# Tuning a minibinder against an IrrE N-terminal-like protein

The target is an IrrE N-terminal-like domain-containing protein from Thermoprotei.

Target sequence: MSNSSMPEEIVRAYAVYLIVKRDSEKALSVLSRYYGILTPRIRIGLPKKHSKALGCYDPVKKTICLRSSEEYGNPFVVLHEYYHHLRNSRREYPGNEKYANRYALKSIMYFKELVRTGIRLDKVFDSL

Starting minibinder: MVDEERVKEVKRLMIEYLKSNGYKVILVEEFTLKNENGEEKVQFVFQVDDGDDDDDEPVFIVRVDKEGNAYFSAGSDREEVPFSDVLASLGLAQ

Modelled complex:
Amino acid sequence: MSNSSMPEEIVRAYAVYLIVKRDSEKALSVLSRYYGILTPRIRIGLPKKHSKALGCYDPVKKTICLRSSEEYGNPFVVLHEYYHHLRNSRREYPGNEKYANRYALKSIMYFKELVRTGIRLDKVFDSL
Amino acid sequence: MVDEERVKEVKRLMIEYLKSNGYKVILVEEFTLKNENGEEKVQFVFQVDDGDDDDDEPVFIVRVDKEGNAYFSAGSDREEVPFSDVLASLGLAQ
Repeated sequence: MSNSSMPEEIVRAYAVYLIVKRDSEKALSVLSRYYGILTPRIRIGLPKKHSKALGCYDPVKKTICLRSSEEYGNPFVVLHEYYHHLRNSRREYPGNEKYANRYALKSIMYFKELVRTGIRLDKVFDSL
Repeated sequence: MVDEERVKEVKRLMIEYLKSNGYKVILVEEFTLKNENGEEKVQFVFQVDDGDDDDDEPVFIVRVDKEGNAYFSAGSDREEVPFSDVLASLGLAQ
């Protein structure tokens, strides 16, 4: 609600910034406030059936599960799994790997475009 | 910390691998991962068009560590394997 006037692209770029800084809980909170959904949990540890993946999403527990601490700062993996949470929460979002991949990659692209412009991202994002 | 020449080499080999498998590269994103100890890897995520009429745009991931070892995954839900094993199966140099 408080960020409803902010373009989605900026909010997603901010989430990438936060994940790269290893503040992934805040990244999830910022995104979830924007979409008006519950913030998912994030933890290190995969369930046995997904033990070889980099990450997965548990829709019952609403938890993003990551293989390792390295993935905790990985915006591709975190945002790929966040998309599954978004789809689990808002049924109008399409639910396959293609869209999760696009969500993550476009968010990273939005972040890189902001960095390229030379904007002081920490100052811009502090208002969120 | 990660050797820039090795990173460039891995990127070239990945592009060759993808092209040899009939993929057209749509997008490449490169960024540095850090673990809790500050240890770095360089990660590339490649989004490709496989030419099939199912309108799929799969991703492939490769990572390079500070020792120059590279690790490959055919998506974040797939097992990470040594990139050398992937290249050997196709006869590409490392």

All structures and binding effects here are computed, so however plausible they seem, none has been measured.

## The charged rim and the central strands

The first design makes the swap E79A in a binder loop, where the glutamate rests against the target's K52 and forms a salt bridge with it. Predicted binding is about the same. Alanine only grazes K52, which suggests the bridge is dispensable. The starting sequence remains the reference, the best design so far and the base for the next swap.

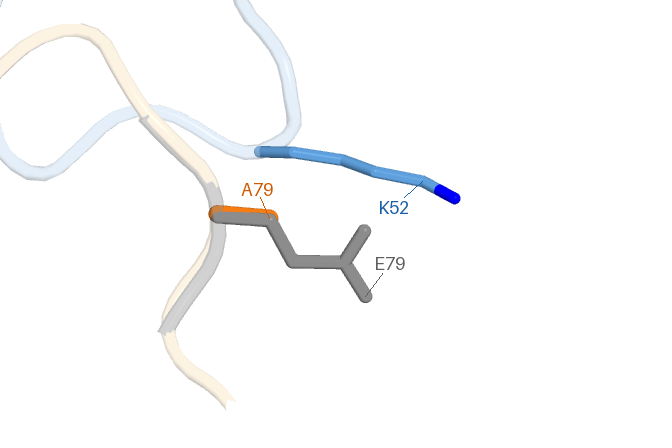
E79A beside target K52, with the old side chain in gray, the new one in orange and target residues in blue. Dashes in these pictures mark polar contacts in a single prediction; a bond that most other predictions lack is treated as absent in the text.

Next come K41I and I61E. The binder's K41, on its second strand, lies against target E70 in a salt bridge, while I61, on the third, sits on target F76. This design is much less likely to bind, by the model, and is dropped. I41 scarcely reaches E70, and E61 only brushes target L54 and F76. Either swap could be responsible, since one removes a charge pair and the other puts an acid beside an aromatic ring.

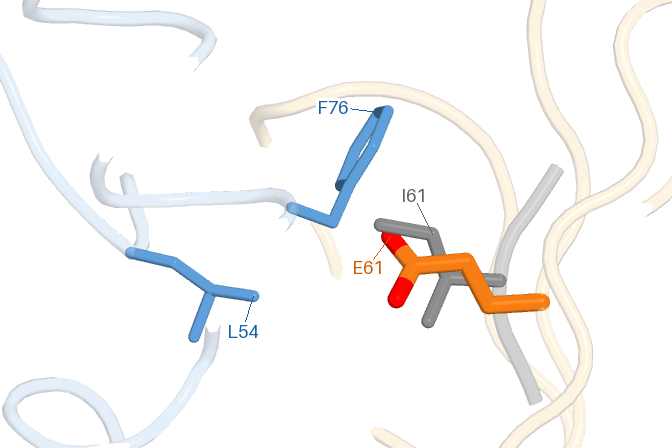
I61E with target L54 and F76.

E30K and S76R alter two binder residues that hydrogen-bond through their backbones: E30 to target K112, and S76 to the backbone of target L54, which it also leans on. Predicted binding is weaker, so the reference stays. Both bonds survive, and R76 adds hydrogen bonds to target G55 and H80 and salt bridges to E81 and E97. These gains don't explain the result. Confining an arginine may be costly, or K30 may be unwelcome near the target's lysine.

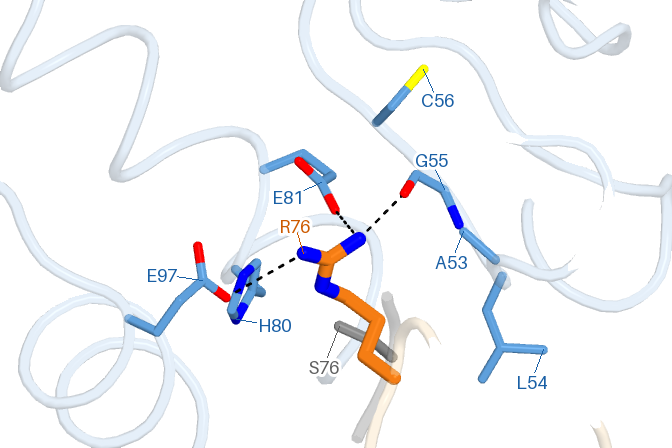
S76R among target residues including L54, G55, H80, E81 and E97.

Another design pairs E29Q with R63A. The binder's E29 touches target L105 and I108 and bridges to K112. Its R63 touches target L54 and bridges to E70 and E71, close to the like-charged R67. By the model, the pair is less likely to bind, and it is set aside. Q29 keeps its packing and hydrogen-bonds to K112, whereas A63 has no lasting contact. Losing the positive charge at 63 is a plausible cause, though neither swap is tested alone.

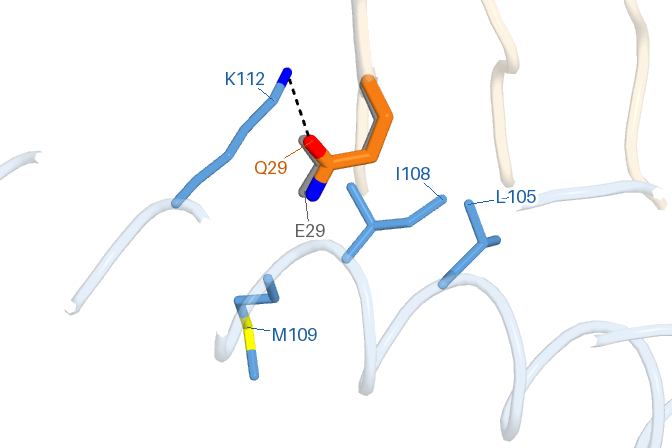
E29Q with target L105, I108, M109 and K112.

## Around the target's F76 and K98

F31L and E57V replace a binder ring that lies against target N74, P75, F76 and I108, and a loop glutamate paired with target R102. Predicted binding holds level, and the reference is unchanged. L31 still covers P75 and I108, while V57 settles against target K98. A smaller hydrophobe at 31 appears adequate, at least in this combination.

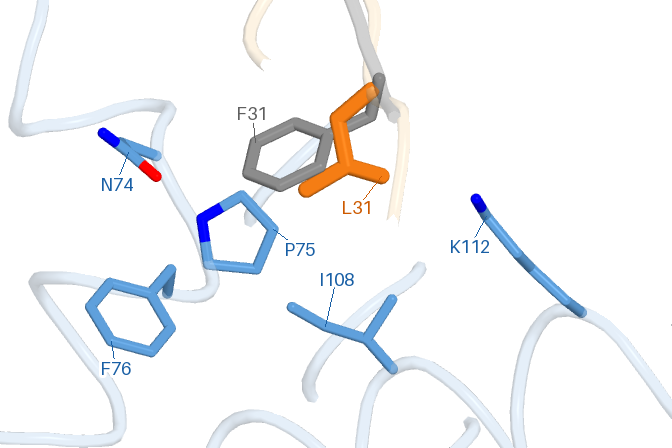
F31L with target N74, P75, F76, I108 and K112.

The next swaps are I26L and V45L. The binder's I26 has no regular contact with the target, while V45 sits on target F76 and L105. Predicted binding is stronger, and this design becomes the reference. L26 still makes no consistent contact, and L45 has the same partners as the valine. Leucine's extra carbon may fill that hydrophobic space more snugly, although a few contacts elsewhere lapse and an indirect effect of L26 cannot be excluded.

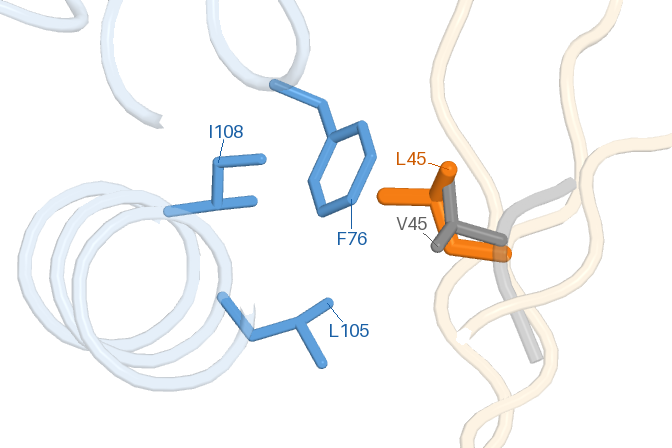
V45L with target F76, L105 and I108.

D55S changes a binder loop aspartate that holds target K98 by a salt bridge and a backbone hydrogen bond. The design is about as likely to bind as the reference, by the model, and is not kept. Serine hardly touches K98. Water competes well for exposed charges, which may be why this pairing counts for little.

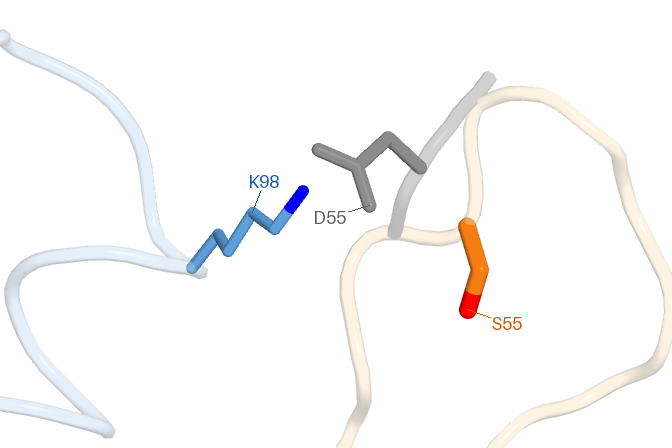
D55S beside target K98.

## Around the target's E70

R63K exchanges one positive side chain for another at the binder position that bridges to target E70 and E71, near R67. The model makes this design more likely to bind, and it takes over as the reference, carrying L26 and L45 along. Lysine keeps the bridges, while binder N35 gains contact with target S69 and binder E80 with L54. Its smaller charged tip may fit this crowded spot better while supplying the charge that alanine lacked.

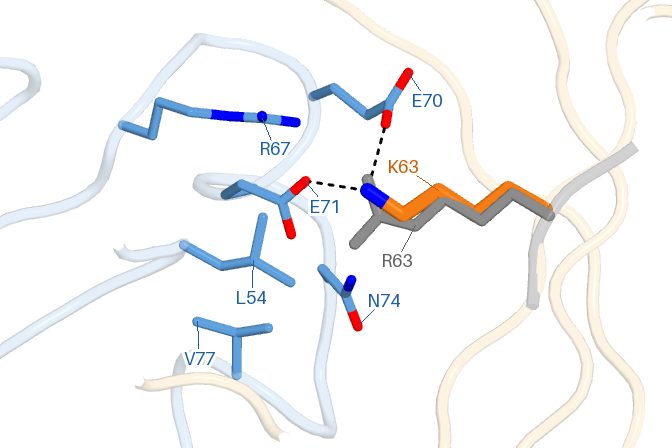
R63K among target L54, R67, E70, E71, N74 and V77.

L33D arrives with D56E. The binder's L33 nestles against target E70 and N74, whereas D56 only skims K98. Predicted binding is far weaker, and both are discarded. D33 makes just glancing contact with target G73 and N74, and nearby binder residues N35 and E36 lose contacts at S69 and E70. Since E56 remains peripheral, the likelier cause is the loss of leucine packing, compounded by a new negative charge near E70.

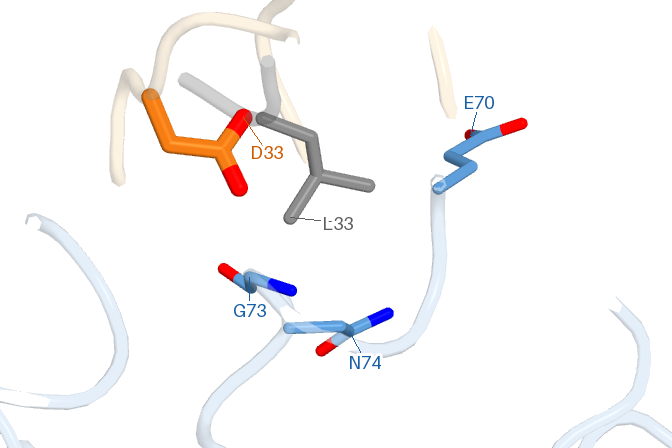
L33D with target E70, G73 and N74.

K34I alters a binder residue whose backbone hydrogen-bonds to target R22. There is no real change in predicted binding, and the reference stands. Isoleucine makes the same bond, as might be expected when the main chain does the work.

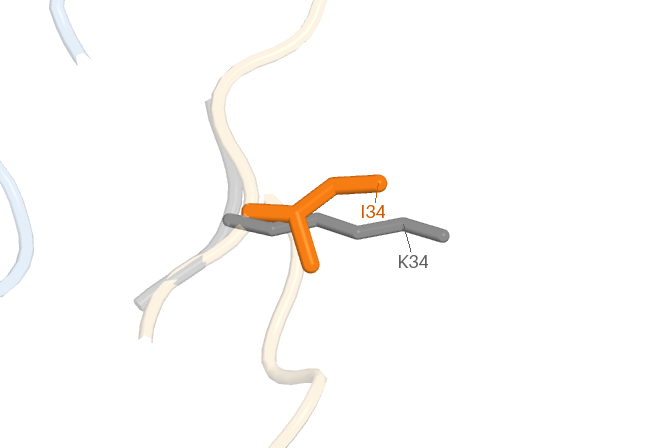
K34I, with no target residue near enough to be drawn.

## The binder's loops

E36P and S76V are tried together. The binder's E36 touches target S69 and bonds to it through the backbone, and S76 has its main-chain bond to target L54. By the model, this design is no more or less likely to bind, so it is not adopted. P36 trades S69 for contact with target R22. V76 keeps the L54 bond and adds packing on target G55, F76, V77 and H80. As with arginine here, extra contacts bring no evident gain.

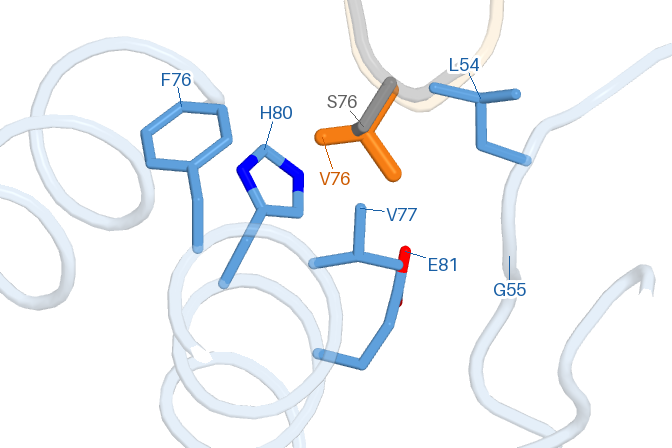
S76V with target L54, G55, F76, V77, H80 and E81.

D77H replaces a binder aspartate that sits near a like charge, target E97. Predicted binding stays much the same, as does the reference. Histidine removes that clash of charges and both touches and hydrogen-bonds to target E81. The contacts don't explain why this fails to help.

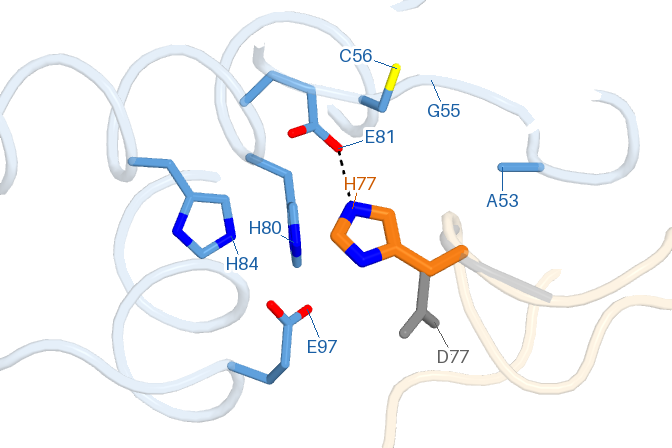
D77H among target residues including H80, E81, H84 and E97.

## The salt bridges to E70 and K52

K41Q and E79V change the binder's partners for target E70 and K52, respectively. The design is far less likely to bind, by the model, and goes no further. Q41 manages a hydrogen bond to E70 and V79 still touches K52, but neither forms a salt bridge. Binder L33 and N35 also slip off E70. Because E79A was tolerated earlier, suspicion falls mainly on position 41.

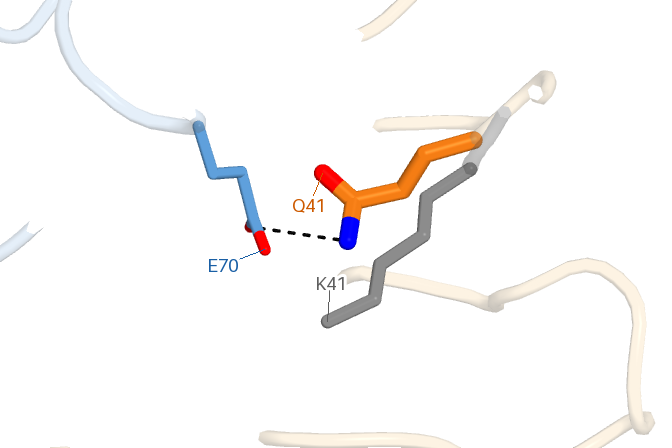
K41Q beside target E70.

K41E with E79Q revisits the same salt bridges. Predicted binding is again much weaker, and the reference holds. Q79 still lies against target K52, but E41 now faces E70 with a like charge, and contacts from binder L33, N35 and E36 fall away. Isoleucine, glutamine and glutamate at 41 all accompany large losses. Each came with another swap, yet the pattern suggests that the lysine anchors this region.

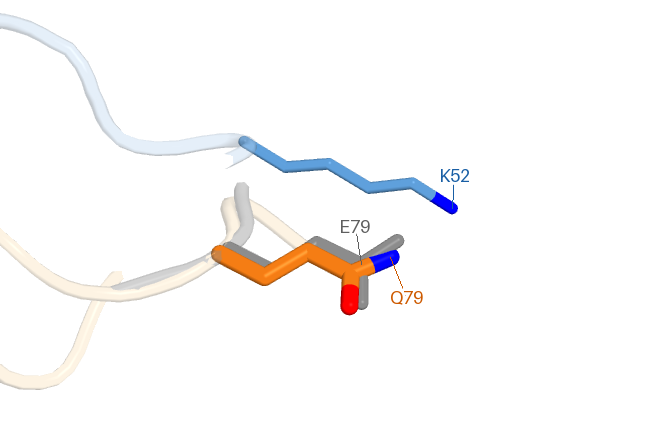
E79Q beside target K52.

## The target's L105 helix and S69 edge

L45F puts an aromatic ring where the binder's leucine meets target F76 and L105. Predicted binding is weaker, so leucine stays. F45 also reaches target I108, but binder L27 loses L105, and binder F31 picks up target V16, V20 and F111. The ring seems to rearrange its neighbors. With the valine result, this suggests a space best filled by a medium-sized side chain.

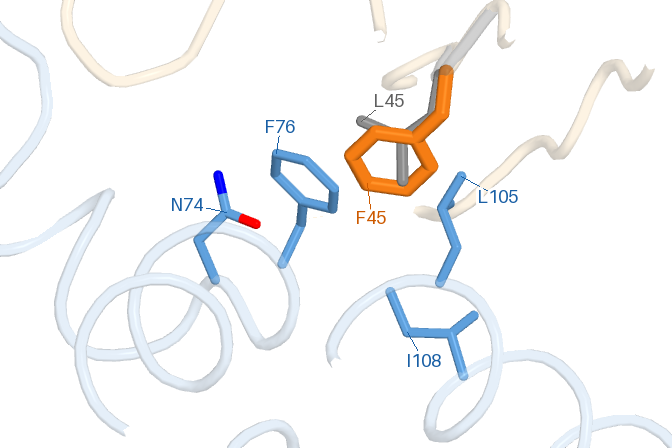
L45F with target N74, F76, L105 and I108.

E36P now appears alone, replacing the binder residue that touches and bonds to target S69. It leaves the design about equally likely to bind, by the model, and is not retained. Proline again rests on target R22, and binder N35 hydrogen-bonds to the backbone of target E70. These contacts may make up for those lost at S69.

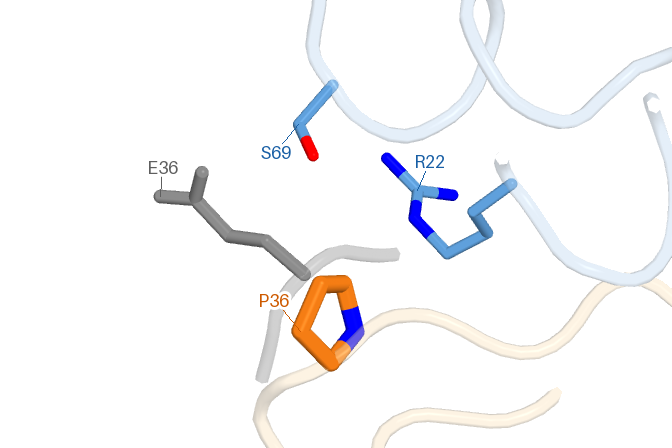
E36P with target R22 and S69.

E29M is combined with E36P, the same swap beside target S69. In the reference, binder E29 touches target M109 and bridges to K112. Predicted binding is essentially unchanged, and the reference stays. P36 meets target R22 as before, while M29 spreads over target L105, I108 and M109, and binder L27 loses L105. Hydrophobic contact may substitute for the salt bridge at this position.

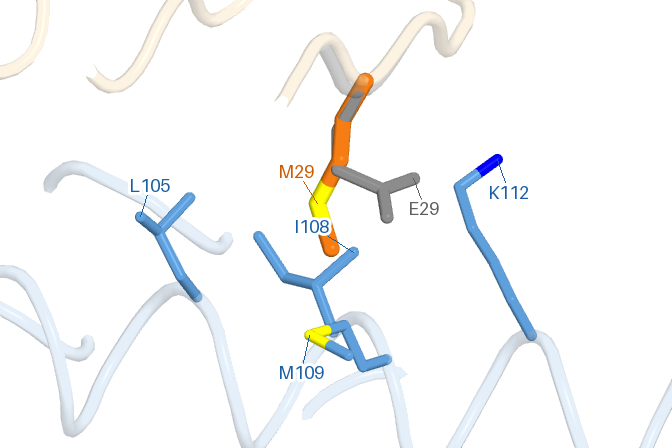
E29M with target L105, I108, M109 and K112.

## What this target wants

The best design carries I26L, V45L and R63K. Its predicted binding is much stronger than that of the starting sequence, and its interface is modelled with confidence.

Final sequence: MVDEERVKEVKRLMIEYLKSNGYKVLLVEEFTLKNENGEEKVQFLFQVDDGDDDDDEPVFIVKVDKEGNAYFSAGSDREEVPFSDVLASLGLAQ

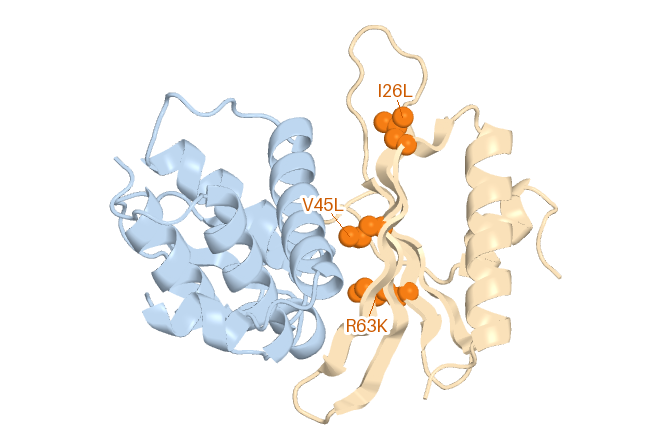
The final complex, with the target in pale blue, the binder in pale orange and the side chains that differ from the start as orange spheres.

The predictions favor a hydrophobic center of moderate bulk over target F76 and L105. Binder position 45 does best as leucine, introduced together with L26, and is flanked by L27, V59 and I61. Position 31, over target P75 and I108, appears to accept phenylalanine or leucine.

Beside that center, the predictions favor positive charge facing the target's acids: lysine at binder position 41 for E70, and lysine over arginine at 63 for E70 and E71. Leucine at 33 packs alongside. The evidence for K63 comes from a single swap, while the cases for K41, L33 and I61 rest on paired ones.

The rim is more forgiving. The binder's salt bridges from 29, 55, 57 and 79 can each go in some design with little predicted cost, and positions 34, 36 and 77 tolerate the replacements tried. The predictions argue against removing the positive charge at 41 or 63, placing acids at 33, 41 or 61, crowding 45 with a ring, or combining K30 with R76 for the sake of added contacts.